The target was a DUF982 domain-containing protein from Mesorhizobium.

Target sequence: MELHWFSPVVPVRTEKVGITLGVSNVETAAEELMKWPERGPKWNKAVQLCIDCFEDRASPQDVQKAFEEAAKEQGMLRSL

Starting antibody Fv, numbered sequentially along each chain: VH: QITLKESGPTLVKPTQTLTLTCTVSGFSVKTERVHWIRQPPGKALEWLGVIFFGDLNGYNAAFMSRLTITKDNSKNQVVLTMNNMDPVDTATYYCARTENHNRSFAYWGQGTLVTVSS VL: DIQMTQSPSSLSASVGDRVTITCKASQDISKYLAWYQQKPGKAPKLLIYDASKLHTGVPDRFSGSGYGTDFTFTISSLQPEDIATYFCQQGYGSDRTFGQGTKLEIK

Co-folded model of the target and the binder:
């Protein structure tokens, strides 16, 4: 399986207290999005861009940007 | 060798829920996407939906309100659930997979005919 | 939703004939058009992808061309085993849409 990498990582909170996950690819971003309880506008855009990237209609960088915005919307984004 | 096989009931009554299972071999449903496609007798193929990595779904808008596609990574299976079946849903149901070009279906199951009637 | 209009709906030809089937998309789908063969009681078999690329193991008497909205599928010299229904499929958007099919018979 070929992963869709992006850099720099997007640091997000996990369901485990004190654990930060550095998300570096579209596949991991998709897994994290599906765990999140808030399904707002930024979440929906990030999910659609993941699908678009898997279908070669969007870049991993497009996903990175949208995923960061979805993380902000959910209160999941960490500072480095 | 890549294979896909559909299994489930062949007769369903109107209003009941259809559940079909696609069992695959030669690849992992964890990492590879699987599609569901149906063909009413004598009619065109209809794409139903897909499940991606991370359990993301794409659905045909016409079926979206009553269609769910899930997977079980440990059993290497993809499951189609379609609520509120109607006689017009009578069709052969296929699961299918793309290859390196990701837009065309290179691998198909043999299909299973589901009849919806009283 | 992208509509695929396929013609003719049925076709009768002799062994050795050149056979042509067309497919028209309701909007520009770039090169993202596939052709399938389907025999009764069997799943479809992929023949052509990306409008003109031959899938592995498919005989070179099968070919495709087109871009945008108008696509053509050709069998250069019809063989007895080519009796089947042929479908086009668009892969441009997030959904997939199939043509209604062309039933090909041998005279």

All structures and binding effects described here were predicted by a model, and none was measured in an experiment.

## Round 1

We begin with VH p.Thr31Phe in CDR-H1 and VL p.Ser94Thr in CDR-L3. The pair came out behind the starting design in the prediction, so that design remained the incumbent. VH Thr31 had rested against target Met1, while VL Ser94 had grazed target Arg57. The variant could not be placed reliably, leaving no new contacts to interpret.

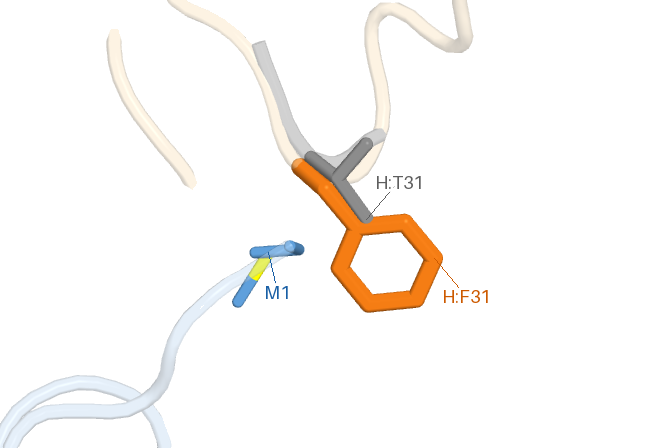
VH p.Thr31Phe is overlaid on the earlier pose near target Met1, with the old side chain gray, the new one orange and the target blue. Dashes in these pictures mark polar contacts in a single prediction; the text follows the consensus of the predictions, so the two can differ.

## Round 2

Next came VH p.Arg33Tyr in CDR-H1 with VH p.Arg103Asn in CDR-H3, a combination that was inferior by the score. VH Arg33 had formed a salt bridge with target Glu55, and had both packed against target Phe54 and hydrogen-bonded to its backbone. VH Arg103 had bonded to the backbone of target Glu55. Disturbing this hold on the end of a helix was plausibly costly, though no dependable pose emerged to confirm it.

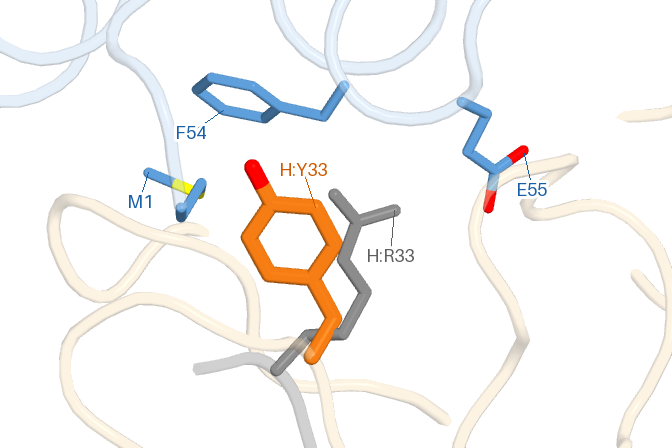
VH p.Arg33Tyr is shown with target Met1, Phe54 and Glu55.

## Round 3

VH p.Arg33Thr, joined by VL p.Arg96Tyr in CDR-L3, came out behind the incumbent. Both arginines had made salt bridges to target Glu55. The new pose was uncertain, but two neutral side chains could not have offered that carboxylate the same charge pairing.

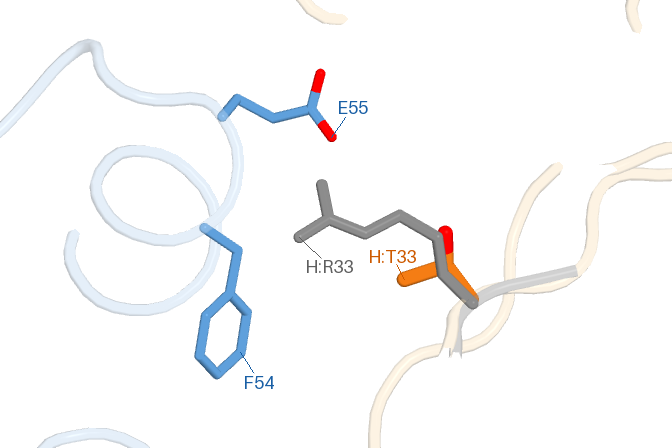
VH p.Arg33Thr is overlaid on the earlier pose beside target Phe54 and Glu55.

## Round 4

A single replacement in CDR-H1, VH p.Glu32Tyr, proved inferior by the score. The glutamate had made no lasting contact with the target, and the tyrosine variant had no trustworthy pose, so the contacts did not explain this result.

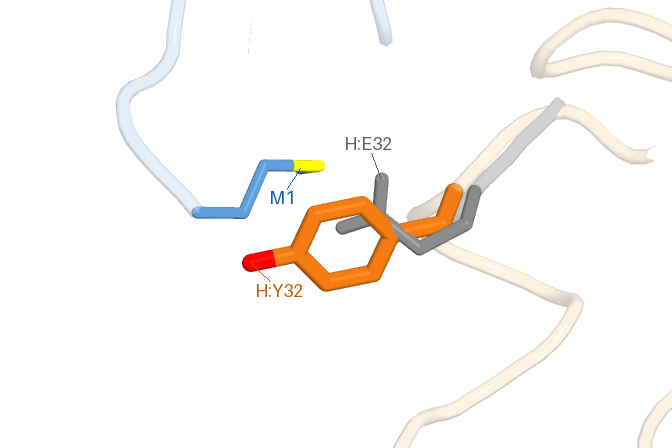
VH p.Glu32Tyr appears with target Met1.

## Round 5

With VH p.Phe53Gly in CDR-H2 and VL p.Ser94Glu, the design fell behind in the prediction. VH Phe53 had lain against target Met1, Glu27, Glu31 and Phe54. Glycine removed that ring, while glutamate put a charge where VL Ser94 had brushed target Arg57. Either could have mattered, and the variant's placement was too uncertain to say.

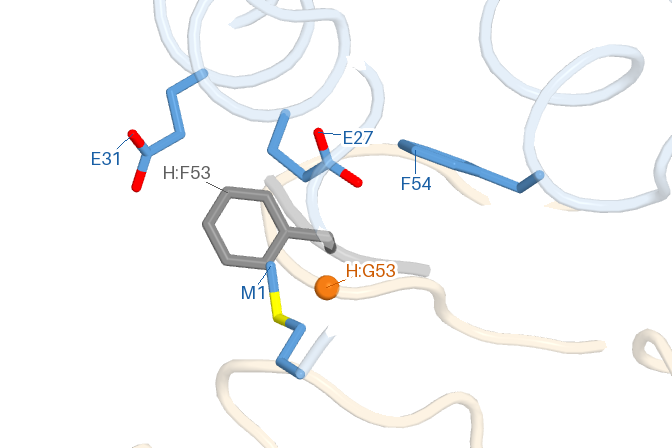
VH p.Phe53Gly is overlaid on the earlier pose among target Met1, Glu27, Glu31 and Phe54.

## Round 6

Here VH p.Thr31Phe was tried alone, and it was inferior to the incumbent by the score. Threonine's contact with target Met1 gave way to an unreliable pose. Phenylalanine was thus enough to cause a setback, perhaps because its ring was too bulky beside the target's N-terminus.

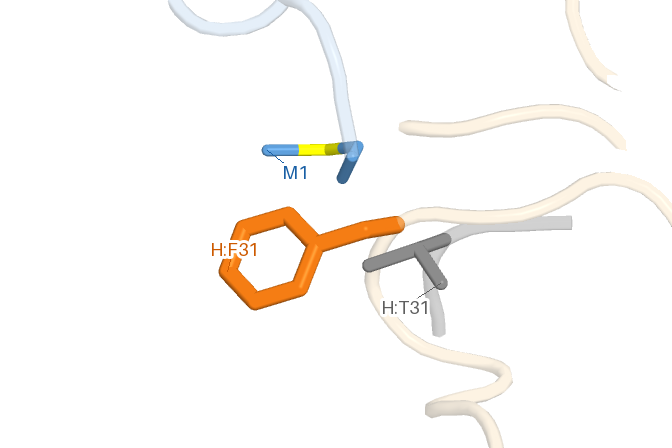
VH p.Thr31Phe is shown beside target Met1.

## Round 7

VH p.Phe53Pro was then paired with VH p.Asn100Arg in CDR-H3. This design came out far ahead in the prediction and became the incumbent.

Consider what each position did. VH Pro53 kept the packing against target Glu27 and Phe54 but gave up Met1 and Glu31. VH Asn100 had lacked a stable partner, whereas the longer, positive arginine formed a salt bridge with target Glu27 and a hydrogen bond to the backbone of target Glu2.

Elsewhere, VH Lys30 gained a salt bridge with target Glu31, VH Thr31 shifted from target Met1 to Leu3, and VL Ser94 bonded to target Arg57. VH Arg33 lost its packing on target Phe54, and VH Asn102 its hydrogen bond to target Asp56. Pairing the acidic helix with positive charges probably outweighed those losses, but neither replacement could be credited alone.

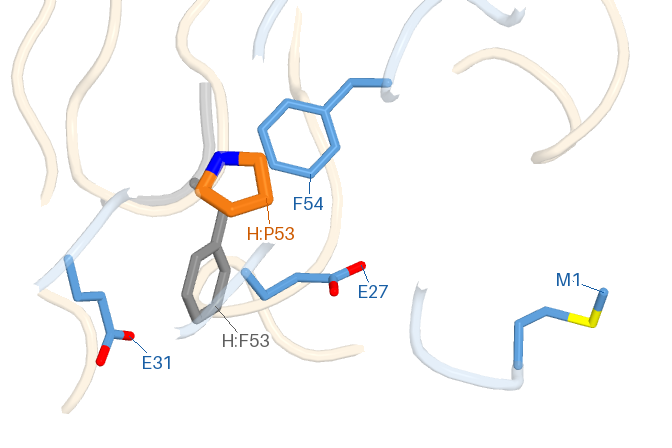
VH p.Phe53Pro is shown among target Met1, Glu27, Glu31 and Phe54.

## Round 8

On that background, VH p.Thr31Ile with VL p.Ser94Thr was superior by the score, and both were carried forward. VH Ile31 kept threonine's contact with target Leu3 and added packing on target Glu27. VL Thr94 preserved the hydrogen bond to target Arg57. A modest increase in nonpolar surface may have helped, although the two effects were not separated.

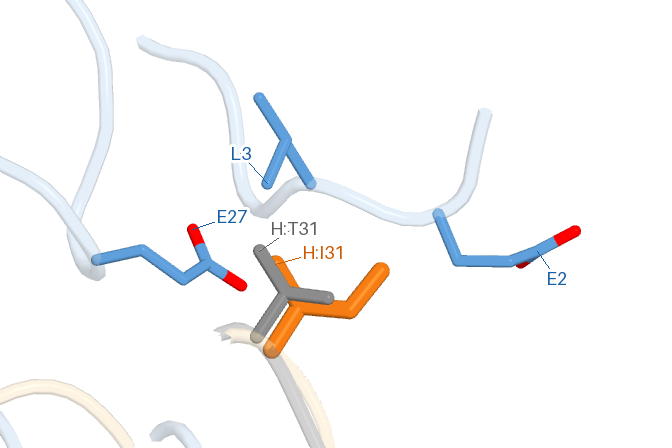
VH p.Thr31Ile appears with target Glu2, Leu3 and Glu27.

## Round 9

Two neighbours changed together, VH p.Glu32Lys and VH p.Arg33Leu, and the prediction put the variant far behind the incumbent. Neither side chain at VH position 32 engaged the target steadily. VH Leu33 packed against target Phe54, but lacked arginine's bond to that backbone and its salt bridge with target Glu55.

The losses spread: VH Lys30 let go of target Glu31, VH Ile31 of target Glu27, and VH Arg100 of the target Glu2 backbone. Hydrophobic contact seemed a poor substitute for this largely polar network.

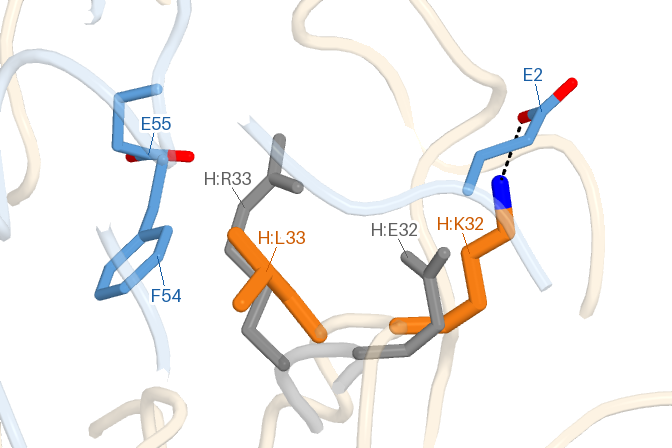
VH p.Arg33Leu and VH p.Glu32Lys are shown with target Glu2, Phe54 and Glu55.

## Round 10

VH p.Gly58Arg, alone in CDR-H2, came out ahead in the prediction and gave us a new incumbent. Glycine had made no persistent contact. Arginine hydrogen-bonded to target Gln48 and lay against target Ile51, suggesting that a long side chain with a polar tip suited this mixed helical surface.

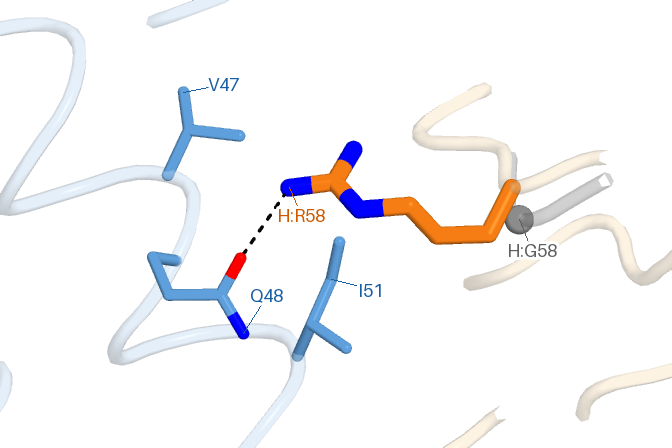
VH p.Gly58Arg is shown beside target Val47, Gln48 and Ile51.

## Round 11

The next pair was VH p.Lys30Arg in CDR-H1 and VL p.Gly93Gln in CDR-L3. By the score it was superior, and both replacements stayed. VH Arg30 retained the salt bridge with target Glu31 and added a hydrogen bond to target Thr28, as its broad guanidinium group allowed. VL Gln93, like glycine before it, only skimmed target Glu55 and Arg57.

VH Arg33 also regained its packing on target Phe54, and VH Arg103 bonded to the backbone of target Asp56. The contacts pointed toward VH Arg30 as the larger contributor, but it was never tested alone.

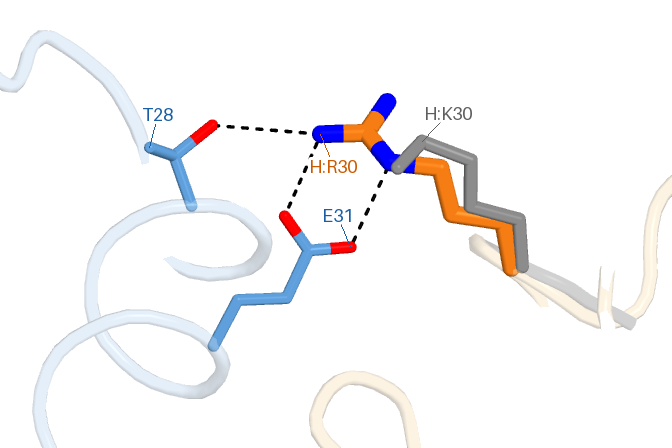
VH p.Lys30Arg appears with target Thr28 and Glu31.

## Round 12

VH p.Arg58Asn together with VH p.Arg103Leu was far inferior by the score. The shorter VH Asn58 lost the bond to target Gln48 and scarcely reached target Ile51. VH Leu103 removed a positive charge near target Arg57, but also the hydrogen bonds to the backbone of target Glu55 and Asp56.

Packing was lost too, between VH Arg33 and target Phe54 and Glu55, and between VH Leu56 and target Ala30. A new backbone hydrogen bond from VL Tyr92 to target Arg57 evidently did not compensate.

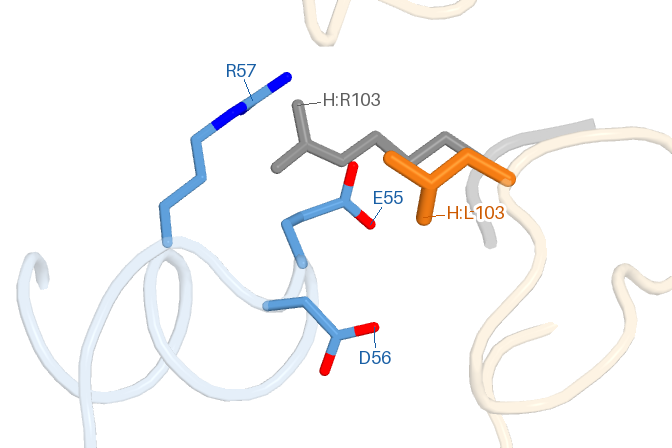
VH p.Arg103Leu is shown with target Glu55, Asp56 and Arg57.

## Round 13

Combining VH p.Ile31Val with VH p.Arg33Tyr left the design behind the incumbent in the prediction. Valine touched the same target residues as isoleucine did by then: Met1, Leu3 and Glu27. Tyrosine kept both interactions with target Phe54 but lost the packing and salt bridge with target Glu55. VL Thr94 gained a hydrogen bond to that glutamate, while VH Arg103 lost its bond to target Asp56. The missing charge at VH position 33 was the likeliest explanation.

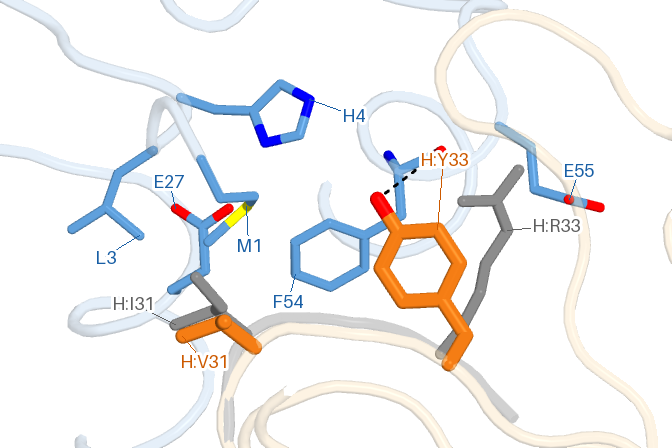
VH p.Ile31Val and VH p.Arg33Tyr appear with target Met1, Leu3, His4, Glu27, Phe54 and Glu55.

## Round 14

A variant carrying VH p.Arg103Tyr and VL p.Thr94Asn was inferior by the score. VL Asn94 still hydrogen-bonded to target Arg57. VH Tyr103, however, found no stable contact where arginine had held the backbone of target Glu55 and Asp56, and VH Arg33 lost its packing on target Phe54 and Glu55. The cost therefore probably arose in CDR-H3.

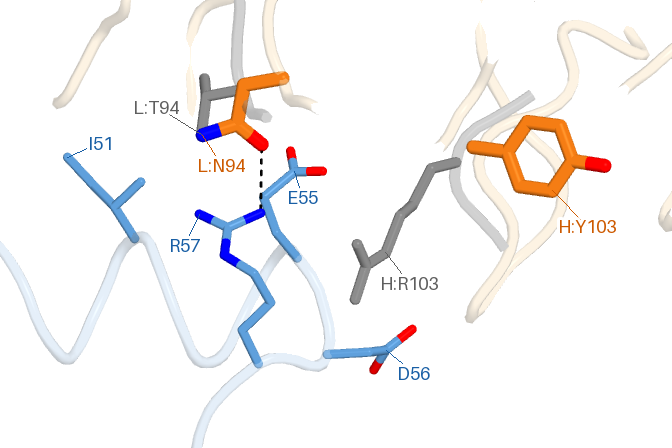
VL p.Thr94Asn and VH p.Arg103Tyr are shown with target Ile51, Glu55, Asp56 and Arg57.

## Round 15

VH p.Glu32Tyr with VH p.Arg100Lys came out about level in the prediction, and the incumbent stayed. VH Tyr32 grazed target Glu2, where the original glutamate had had no steady partner. VH Lys100 kept the bond to the target Glu2 backbone and packed on target Met1 and Glu2, but gave up arginine's salt bridge with target Glu27 and its hydrogen bond and packing with target His4. VH Arg33 also lost its packing on target Phe54. Gains and losses may have roughly cancelled.

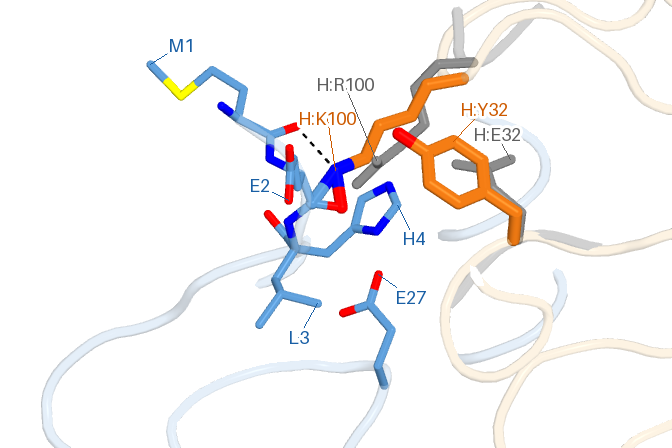
VH p.Arg100Lys and VH p.Glu32Tyr appear with target Met1, Glu2, Leu3, His4 and Glu27.

## The resulting design

The best design was the incumbent from round 11, far superior to the start by the score and with a confidently predicted interface. It carried VH p.Lys30Arg, p.Thr31Ile, p.Phe53Pro, p.Gly58Arg and p.Asn100Arg, along with VL p.Gly93Gln and p.Ser94Thr.

Final sequence: VH: QITLKESGPTLVKPTQTLTLTCTVSGFSVRIERVHWIRQPPGKALEWLGVIFPGDLNRYNAAFMSRLTITKDNSKNQVVLTMNNMDPVDTATYYCARTERHNRSFAYWGQGTLVTVSS VL: DIQMTQSPSSLSASVGDRVTITCKASQDISKYLAWYQQKPGKAPKLLIYDASKLHTGVPDRFSGSGYGTDFTFTISSLQPEDIATYFCQQGYQTDRTFGQGTKLEIK

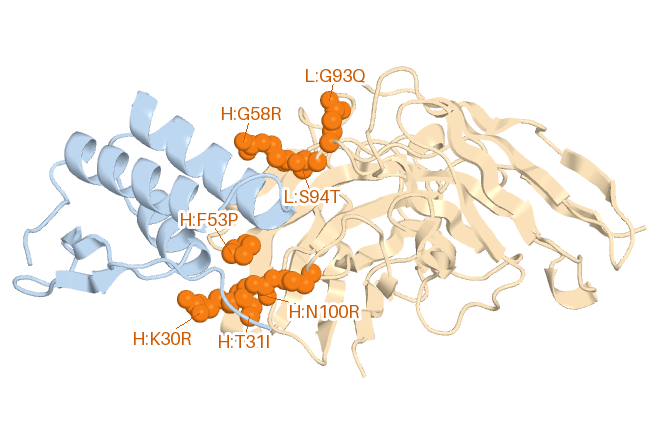
The whole final complex is shown with the target pale blue, the binder pale orange and the side chains that differ from the start as orange spheres.

So what did this target want from a binder? The predictions favored long, positive side chains facing its glutamates: VH Arg30 at target Glu31, VH Arg100 at target Glu27, and VH Arg33 with VL Arg96 at target Glu55. Lysine was tolerated at VH position 100 in one pairing. They also favored hydrogen-bond donors, with VH Arg58 reaching target Gln48, VH Arg103 holding the backbone of target Glu55 and Asp56, and a small polar residue at VL position 94 to partner target Arg57.

For packing, the favored design put a branched aliphatic residue at VH position 31 against the target's N-terminus, and a compact proline at VH position 53 against target Glu27 and Phe54. VH Phe52 and Leu56, never varied, covered the hydrophobic patch around target Ile51.

The predictions argued against phenylalanine at VH position 31, at least in the starting design. They also disfavored every variant that put a neutral residue in place of arginine at VH positions 33, 58 or 103 or VL position 96, although each of those replacements came with a second change.